The target was an SMc04008-like domain-containing protein from Alphaproteobacteria: MTPEIDDKTAAAAFRRLIKHLQHRTDAQNVDLMGLAGFCRNCLGDWVSEASSGTLDREAARHAVYGMPYAEFKARYQQPATAEQLARMDASVAKNRHREELLDEALDESFPASDPPSMTEPGSKD

The starting binder was a nanobody: QVQLQESGGGLVQAGGSLRLSCAASGSTFSIYYMGWYRQAPGKLRELVAAINDDGLASYADSVKGRFTISRDNAKNTVYLQMNSLKAEDTAVYYCNAIAMSGLFLRRYWGQGTQVTVSS

Co-folded model of the target and the binder:
Amino acid sequence: MTPEIDDKTAAAAFRRLIKHLQHRTDAQNVDLMGLAGFCRNCLGDWVSEASSGTLDREAARHAVYGMPYAEFKARYQQPATAEQLARMDASVAKNRHREELLDEALDESFPASDPPSMTEPGSKD
Amino acid sequence: QVQLQESGGGLVQAGGSLRLSCAASGSTFSIYYMGWYRQAPGKLRELVAAINDDGLASYADSVKGRFTISRDNAKNTVYLQMNSLKAEDTAVYYCNAIAMSGLFLRRYWGQGTQVTVSS
């Protein structure tokens, strides 16, 4: 039986997570994507979506980074190496693997569009 | 869903230049990386260049100083300026993007554009 985490506990844990990531400015978003298939920007998008859009993308990123995203980029973001990009590519493909196994069992379909957390033009694959 | 459309490939003489474009379109998405890979006959697909959403670029050693990647965030379009082209640059060039689609990051590929360098 999996224990349930109530909303208040989840919120407190999430606040600890983002403070930890704010401290770990040495961990590039490309490294996080290479390890686990998501990054700080994903957390920002999830925050914005969970707020039903009352926090737009920039405000949600600001909350996750603890500073305006433009400032974090200017101070801490580094160009990715070929190795980091290869790891990111392989890791992000595993996100598709789980969903593609389900879709491929039904047909040879492409991933469907998901509910938007931000307003941008379309997708494929 | 993200669709990637490459353009700008073709036949060019050694020492010449080409500019590739790749436009991203489709459903709502946030793009974190765009880039170019290439594949020559009988070889594995290899990274050429990548650029993140704030314009930080990375290049394979074989193209540094000759190729420049750039990005127009308003148009979700990435460009590859290829100068001083060599026969070894002959390949199909594929655009790639890492974008949020729904709750997960996804990797997307274009269908490719042929670049042929003759001497």
């Amino acid at each position: 039986m999996t224990p349930e985490i109530d909303d208040k506990t989840a919120a407190a844990a999430f606040r600890r997570l983002i403070k930890h990531l704010q401290h770990r400015t040495d961990a590039q978003n490309v490294d996080l994507m290479g390890l686990a298939g998501f990054c700080r920007n994903c957390l920002g998008d999830w925050v914005s979506e969970a707020s039903s859009g009352t926090l737009d993308r920039e405000a949600a990123r600001h909350a996750v980074y603890g500073m305006p995203y433009a400032e974090f980029k200017a101070r801490y973001q580094q160009p990715a190496t070929a190795e980091q990009l290869a790891r990111m590519d392989a890791s992000v493909a595993k996100n598709r693997h789980r969903e593609e196994l389900l879709d491929e069992a039904l047909d040879e379909s492409f991933p469907a569009s998901d509910p938007p957390s931000m307003t941008e033009p379309g997708s494929k694959d | 869903q993200v669709q990637l459309q490459e353009s700008g490939g073709g036949l060019v003489q050694a020492g010449g230049s080409l500019r590739l474009s790749c436009a991203a379109s489709g459903s709502t998405f946030s793009i974190y990386y765009m880039g170019w890979y290439r594949q020559a006959p009988g070889k594995l697909r290899e990274l050429v260049a990548a650029i993140n959403d704030d314009g930080l670029a990375s290049y394979a050693d074989s193209v540094k100083g000759r190729f420049t990647i750039s990005r127009d965030n308003a148009k979700n379009t990435v460009y590859l300026q290829m100068n001083s082209l060599k026969a070894e640059d002959t390949a199909v060039y594929y655009c790639n993007a890492i974008a949020m689609s729904g709750l997960f990051l996804r990797r997307y590929w274009g269908q490719g554009t042929q670049v042929t360098v003759s001497s």

The site was largely helical, offering nonpolar side chains (Met33, Leu85, Met88, Val92) alongside charged ones (Asp45, Arg61, Asp89). All structures and outcomes were computed, so the rankings reflect predicted interface scores and no measured affinity. Each chain is numbered sequentially, without an antibody numbering scheme.

## Candidate 1: A57F and R106I

In the binder's CDR2, Ala57 grazed target Pro79, while CDR3's Arg106 formed a salt bridge with target Glu99. Swapping both underperformed the starting design in silico. In a shifted pose, Phe57 still only grazed Pro79, and Ile106 packed against target Asn95 and Arg96. That packing may have been poor compensation for the salt bridge.

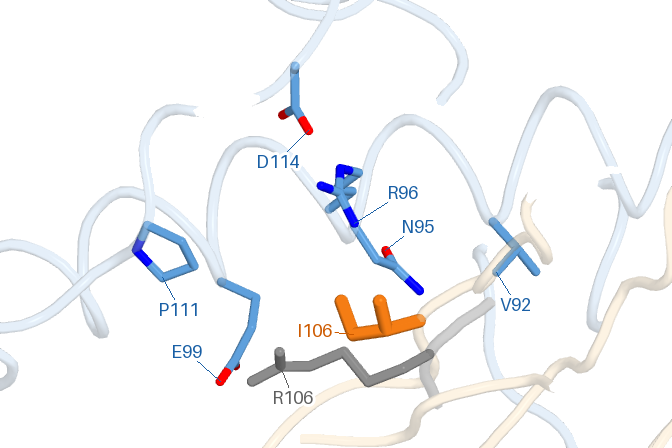
R106I near target Asn95, Arg96 and Glu99, with the old side chain gray, the new one orange and target residues blue. Here and below, any dashes link polar atoms that lie close in one sampled model; only those that persist from model to model count as bonds in the text.

## Candidate 2: F29S

CDR1's Phe29 had no stable target contact. Replacing it left predicted affinity about the same. The pose moved and Ser29 made a backbone hydrogen bond to target Arg57, apparently of little net value.

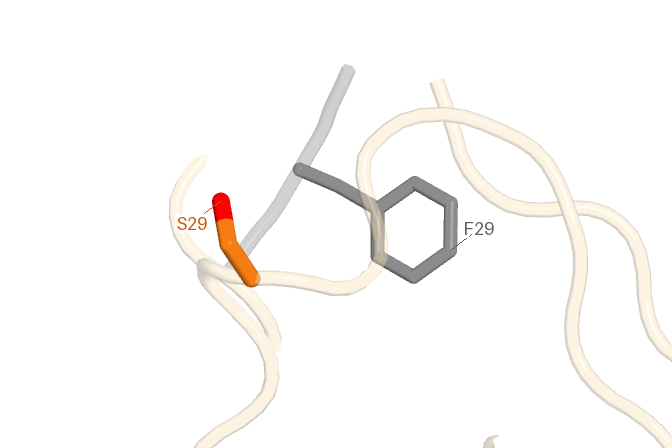
F29S, with the old binder laid onto the new pose and no target residue close enough to draw.

## Candidate 3: T28V

Thr28, also in CDR1, likewise lacked a consistent partner. The candidate was level with the start by the score. Although the pose shifted, Val28 found no steady contact either, which probably explained the indifference.

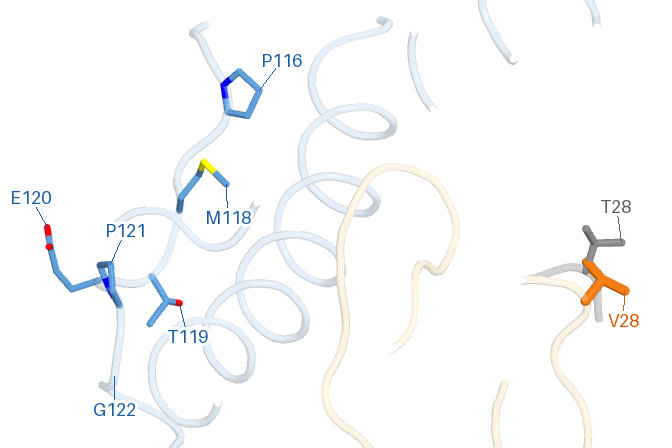
T28V near target residues Pro116 and Met118 to Gly122.

## Candidate 4: Y32F and L105F

CDR1's Tyr32 packed against target Cys39 and Asn41 and hydrogen-bonded to Asp45 and the Asn41 backbone. CDR3's Leu105 lay against target Met33, Cys42 and Val92, its backbone bonded to Asn95. With both swapped, predicted affinity fell sharply. No reliable pose emerged; the missing hydroxyl at 32, crowding at 105, or both could have been responsible.

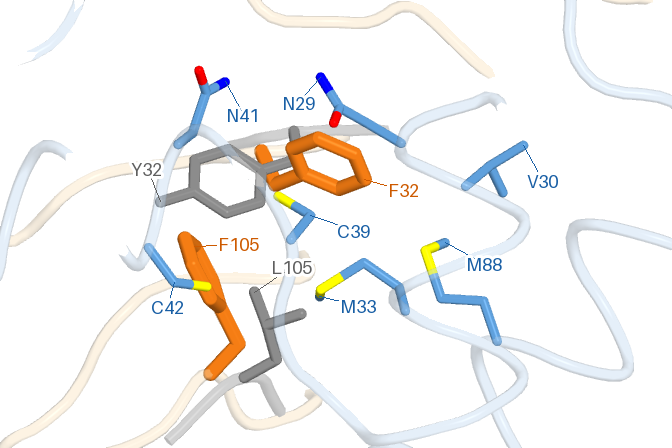
Y32F and L105F near target Met33, Cys39, Asn41 and Cys42.

## Candidate 5: F29R and L105R

Arginine replaced both the binder's unengaged Phe29 and its Leu105, which rested on target Met33, Cys42 and Val92. This candidate was far inferior by the score and could not be placed confidently. Since position 29 had tolerated serine, a charge forced into the nonpolar surroundings of 105 was the likelier cause.

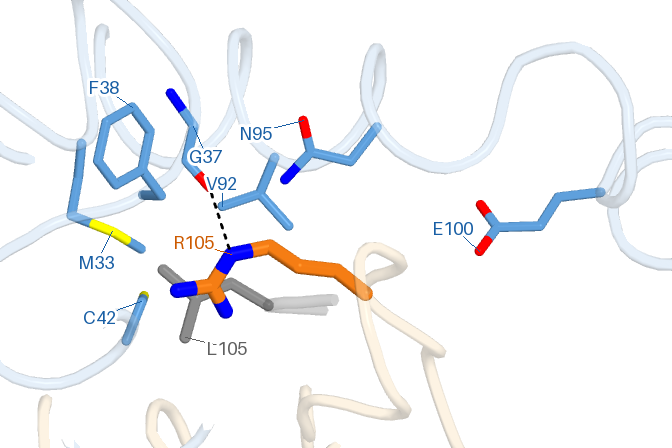
L105R near target Met33, Phe38, Cys42 and Val92.

## Candidate 6: Y33F and S101Y

CDR1's Tyr33 packed against target Met33, Leu85 and Met88, whereas CDR3's Ser101 had no regular contact. Predicted affinity was lower for the pair. In an altered pose, Phe33 kept those partners and added Val30, and Tyr101 remained unengaged. The contacts did not explain the loss.

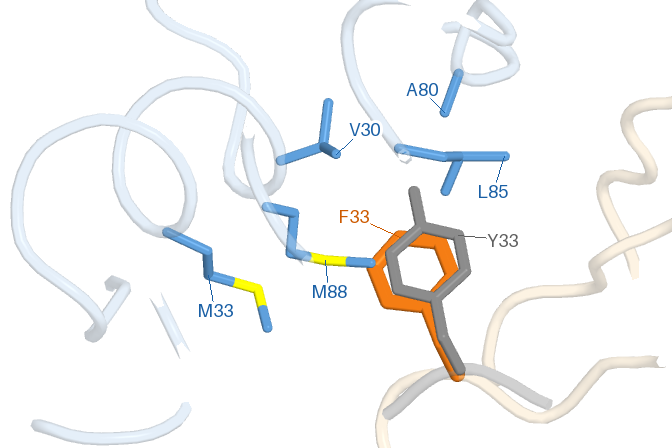
Y33F near target Val30, Met33, Leu85 and Met88.

## Candidate 7: F104Y and R107I

Within CDR3, Phe104 lay against target Asn95 and Glu99, and Arg107 packed against and formed a salt bridge with target Asp89. The candidate outperformed the start in silico and became the best design so far. The pose shifted, with Tyr104 brushing target Arg98 and Ile107 covering Asp89, Val92 and Ala93. Nonpolar packing on this helix may have outweighed the salt bridge, though neither swap was tested alone.

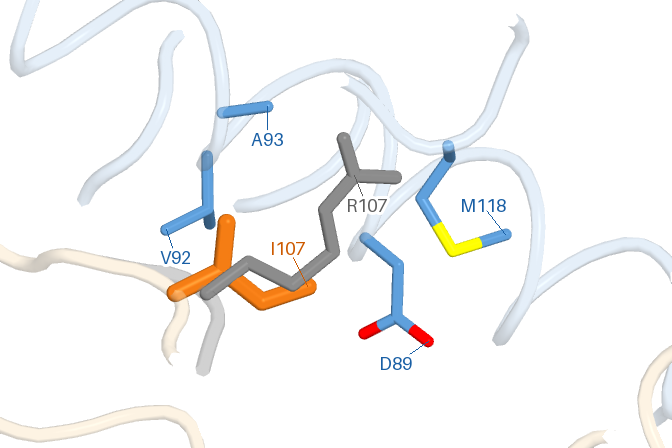
R107I near target Asp89, Val92 and Ala93.

## Candidate 8: D53E

CDR2's Asp53 formed a salt bridge with target Arg61. Predicted affinity rose with this single swap, which was carried forward. Glu53 retained Arg61, added a salt bridge to Arg57 and hydrogen-bonded to Asn41, probably because the extra methylene extended the carboxylate's reach. Nearby, binder Asn52 gained a hydrogen bond to target Gln77.

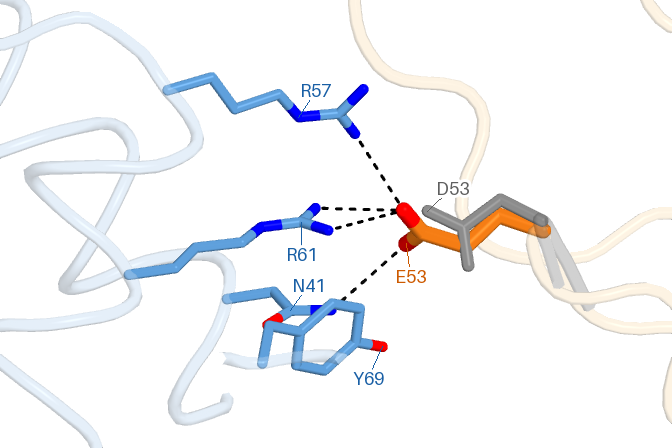
D53E near target Asn41, Arg57 and Arg61.

## Candidate 9: N52F

Phenylalanine replaced Asn52, the CDR2 residue now bonded to target Gln77. The candidate badly underperformed the best design so far in silico. Phe52 packed against target Leu85 but lost the hydrogen bond, and the contacts of binder Tyr32 and Tyr33 were rearranged. The ring was probably too bulky for a place that suited a small polar group.

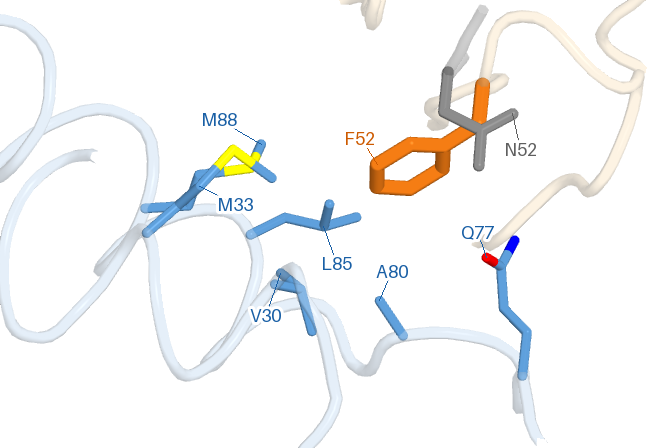
N52F near target Gln77, Leu85 and Met88.

## Candidate 10: S30R and L103P

CDR1's Ser30 hydrogen-bonded to target Asp45 and Arg57, and CDR3's Leu103 skimmed target Trp46. Predicted affinity hardly moved, and neither swap was kept. Arg30 formed a salt bridge with Asp45 but approached the like-charged Arg57, effects that may have cancelled. Pro103 made a backbone hydrogen bond to Trp46.

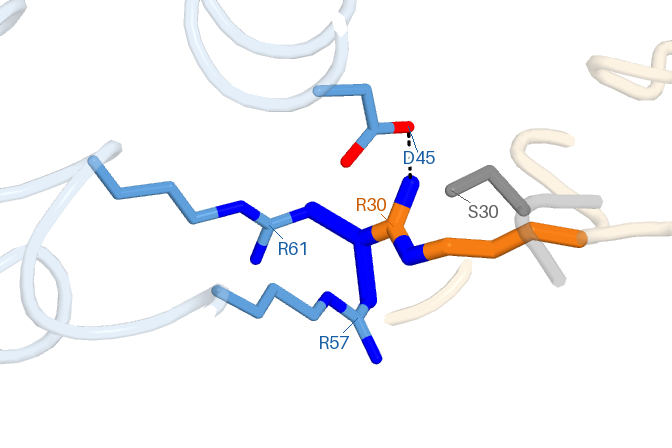
S30R near target Asp45, Arg57 and Arg61.

## Candidate 11: Y33T and I98L

The binder's Tyr33 rested on target Met33, Leu85 and Met88, and CDR3's Ile98 on Met88, Asp89 and Val92. After both swaps, predicted affinity was much lower. No dependable pose was found. Removing the ring plausibly left a gap over the nonpolar patch, although leucine's different branching could also have mattered.

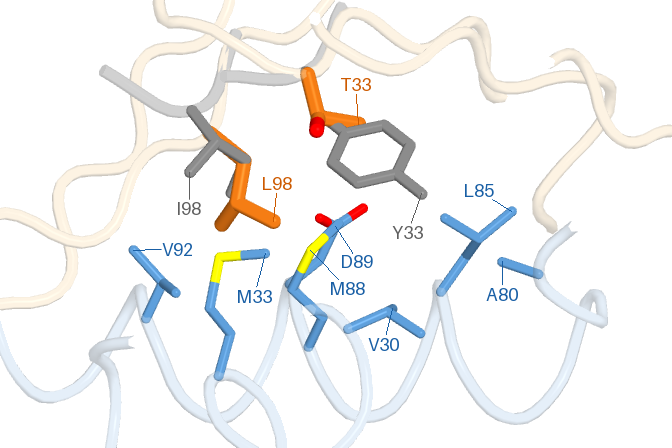
Y33T and I98L, laid onto the earlier design's pose, near target Met33, Leu85, Met88 and Val92.

## Candidate 12: Y104V and L105I

In the best design so far, CDR3's Tyr104 had settled against target Asn95 and Glu99, and Leu105 against Met33, Cys42 and Val92. The candidate was superior by the score, and both swaps were retained. Val104 only skimmed target Arg96 and His97, while Ile105 packed against Phe38, Cys42 and Trp46 and kept the backbone bond to Asn95. Binder Met100 and Leu103 also gained packing, suggesting a better-seated loop, though the two swaps were not separated.

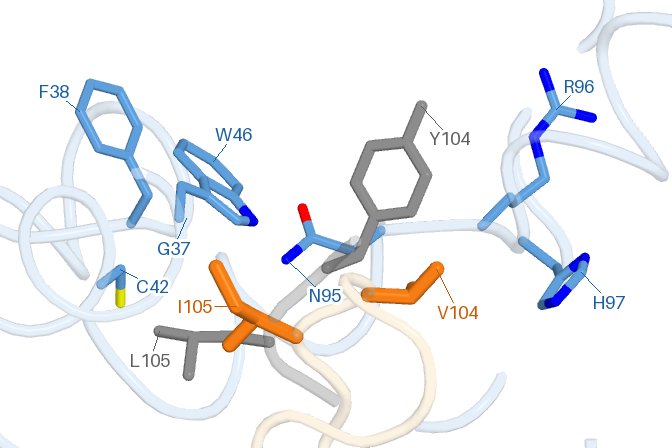
L105I and Y104V near target Phe38, Cys42, Trp46, Arg96 and His97.

## Candidate 13: E53D and V104F

These swaps restored two starting residues, replacing Glu53, which engaged target Asn41 and Arg61, and Val104, which grazed target Arg96 and His97. Predicted affinity fell. Asp53 formed salt bridges with Arg57 and Arg61 but missed Asn41, Phe104 brushed target Asn95, and binder Leu103 lost its hold on target Trp46 and Glu49. Given candidate 8, the shorter acid probably contributed.

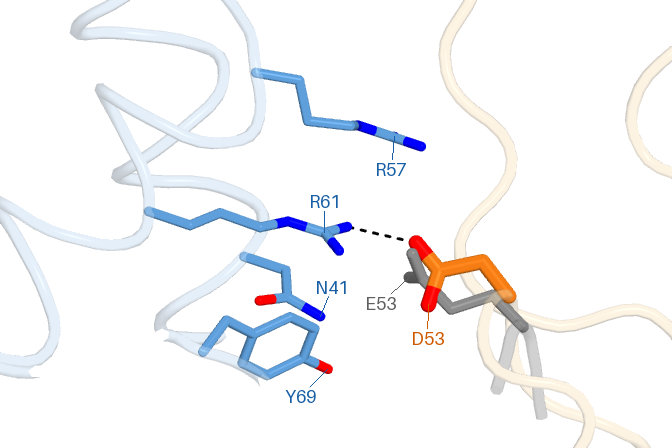
E53D near target Asn41, Arg57 and Arg61.

## Candidate 14: L103M

CDR3's Leu103 packed against target Trp46 and Glu49, with a backbone hydrogen bond to Trp46. The swap made little difference in silico and was not kept. Met103 reproduced these contacts, so either flexible nonpolar side chain seemed adequate.

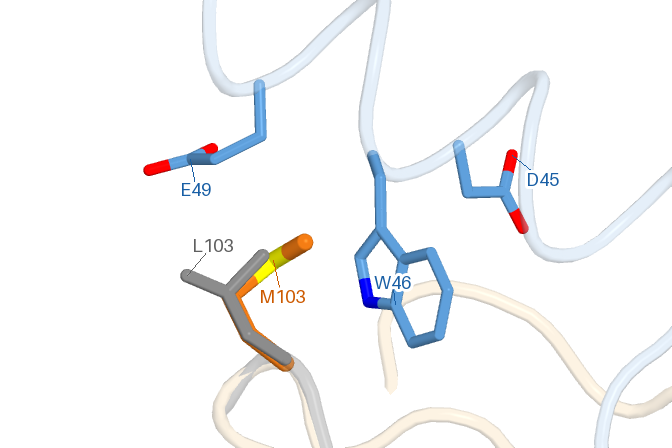
L103M near target Asp45, Trp46 and Glu49.

## Candidate 15: D54F and R106G

CDR2's Asp54 hydrogen-bonded to target Tyr69 and Gln77 and formed a salt bridge with Lys73; CDR3's Arg106 now only grazed target Val92. The pair was markedly inferior by the score. Phe54 preserved packing on Tyr69 and Lys73 but none of the polar bonds, the likeliest cost. Gly106 still brushed Val92 but may have loosened the loop.

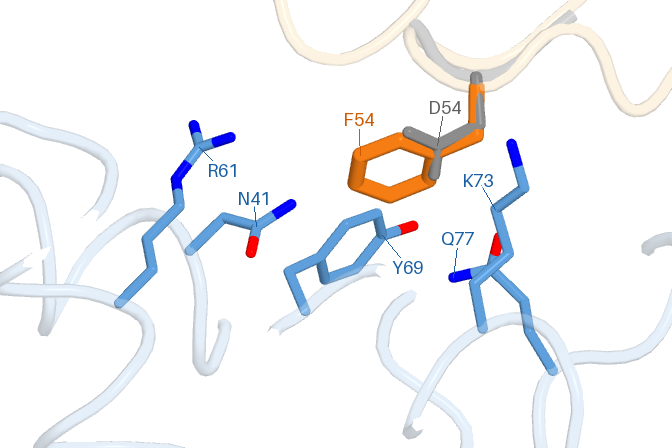
D54F near target Tyr69, Lys73 and Gln77.

## Candidate 16: V104W

CDR3's Val104 lay at the fringe of target Arg96 and His97. With tryptophan there, predicted affinity was essentially unchanged, and valine stayed. Trp104 made no lasting contact, suggesting that this position contributed little directly.

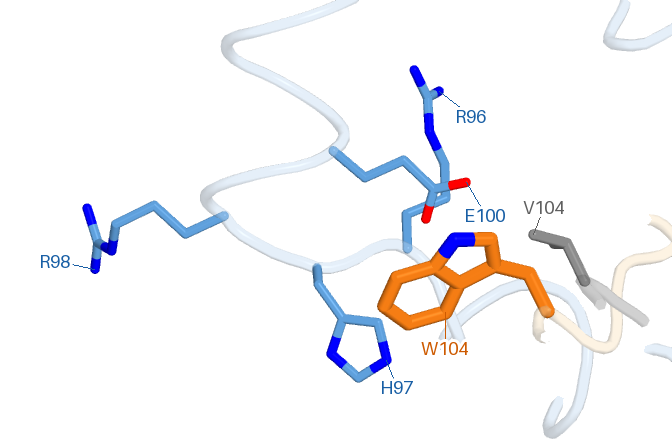
V104W near target Arg96, His97 and Arg98.

## What the predictions favored

The best design overall was candidate 12, which carried D53E, F104V, L105I and R107I and far outperformed the start in silico, with a confidently predicted interface: QVQLQESGGGLVQAGGSLRLSCAASGSTFSIYYMGWYRQAPGKLRELVAAINEDGLASYADSVKGRFTISRDNAKNTVYLQMNSLKAEDTAVYYCNAIAMSGLVIRIYWGQGTQVTVSS

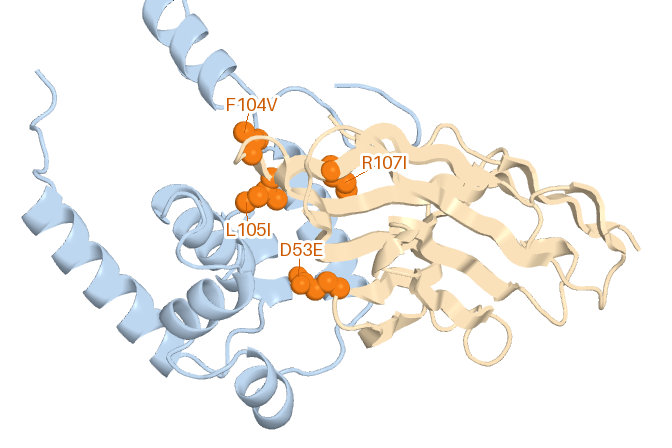
The whole final complex, with the target pale blue, the binder pale orange and side chains that differ from the start as orange spheres.

The predictions favored nonpolar packing supported by specific polar bonds. Binder Tyr33 and Ile98 covered the target's Met33, Leu85, Met88 and Val92. Branched aliphatic side chains suited 105, against target Phe38, Cys42 and Trp46, and 107, against Val92 and Ala93, although both isoleucines arrived in paired swaps.

The polar positions called for tyrosine at 32 to bond with target Asp45, a small polar residue at 52, glutamate at 53 for target Asn41 and Arg61, and aspartate at 54 for target Tyr69, Lys73 and Gln77. Binder positions 28, 29, 103 and 104 each tolerated a single swap without benefit.

The clearest change to avoid was a bulky ring at 52. On the weaker evidence of paired swaps, the predictions also disfavored a ring or positive charge at 105, a small residue at 33, and removal of the hydroxyl at 32 or the carboxylate at 54.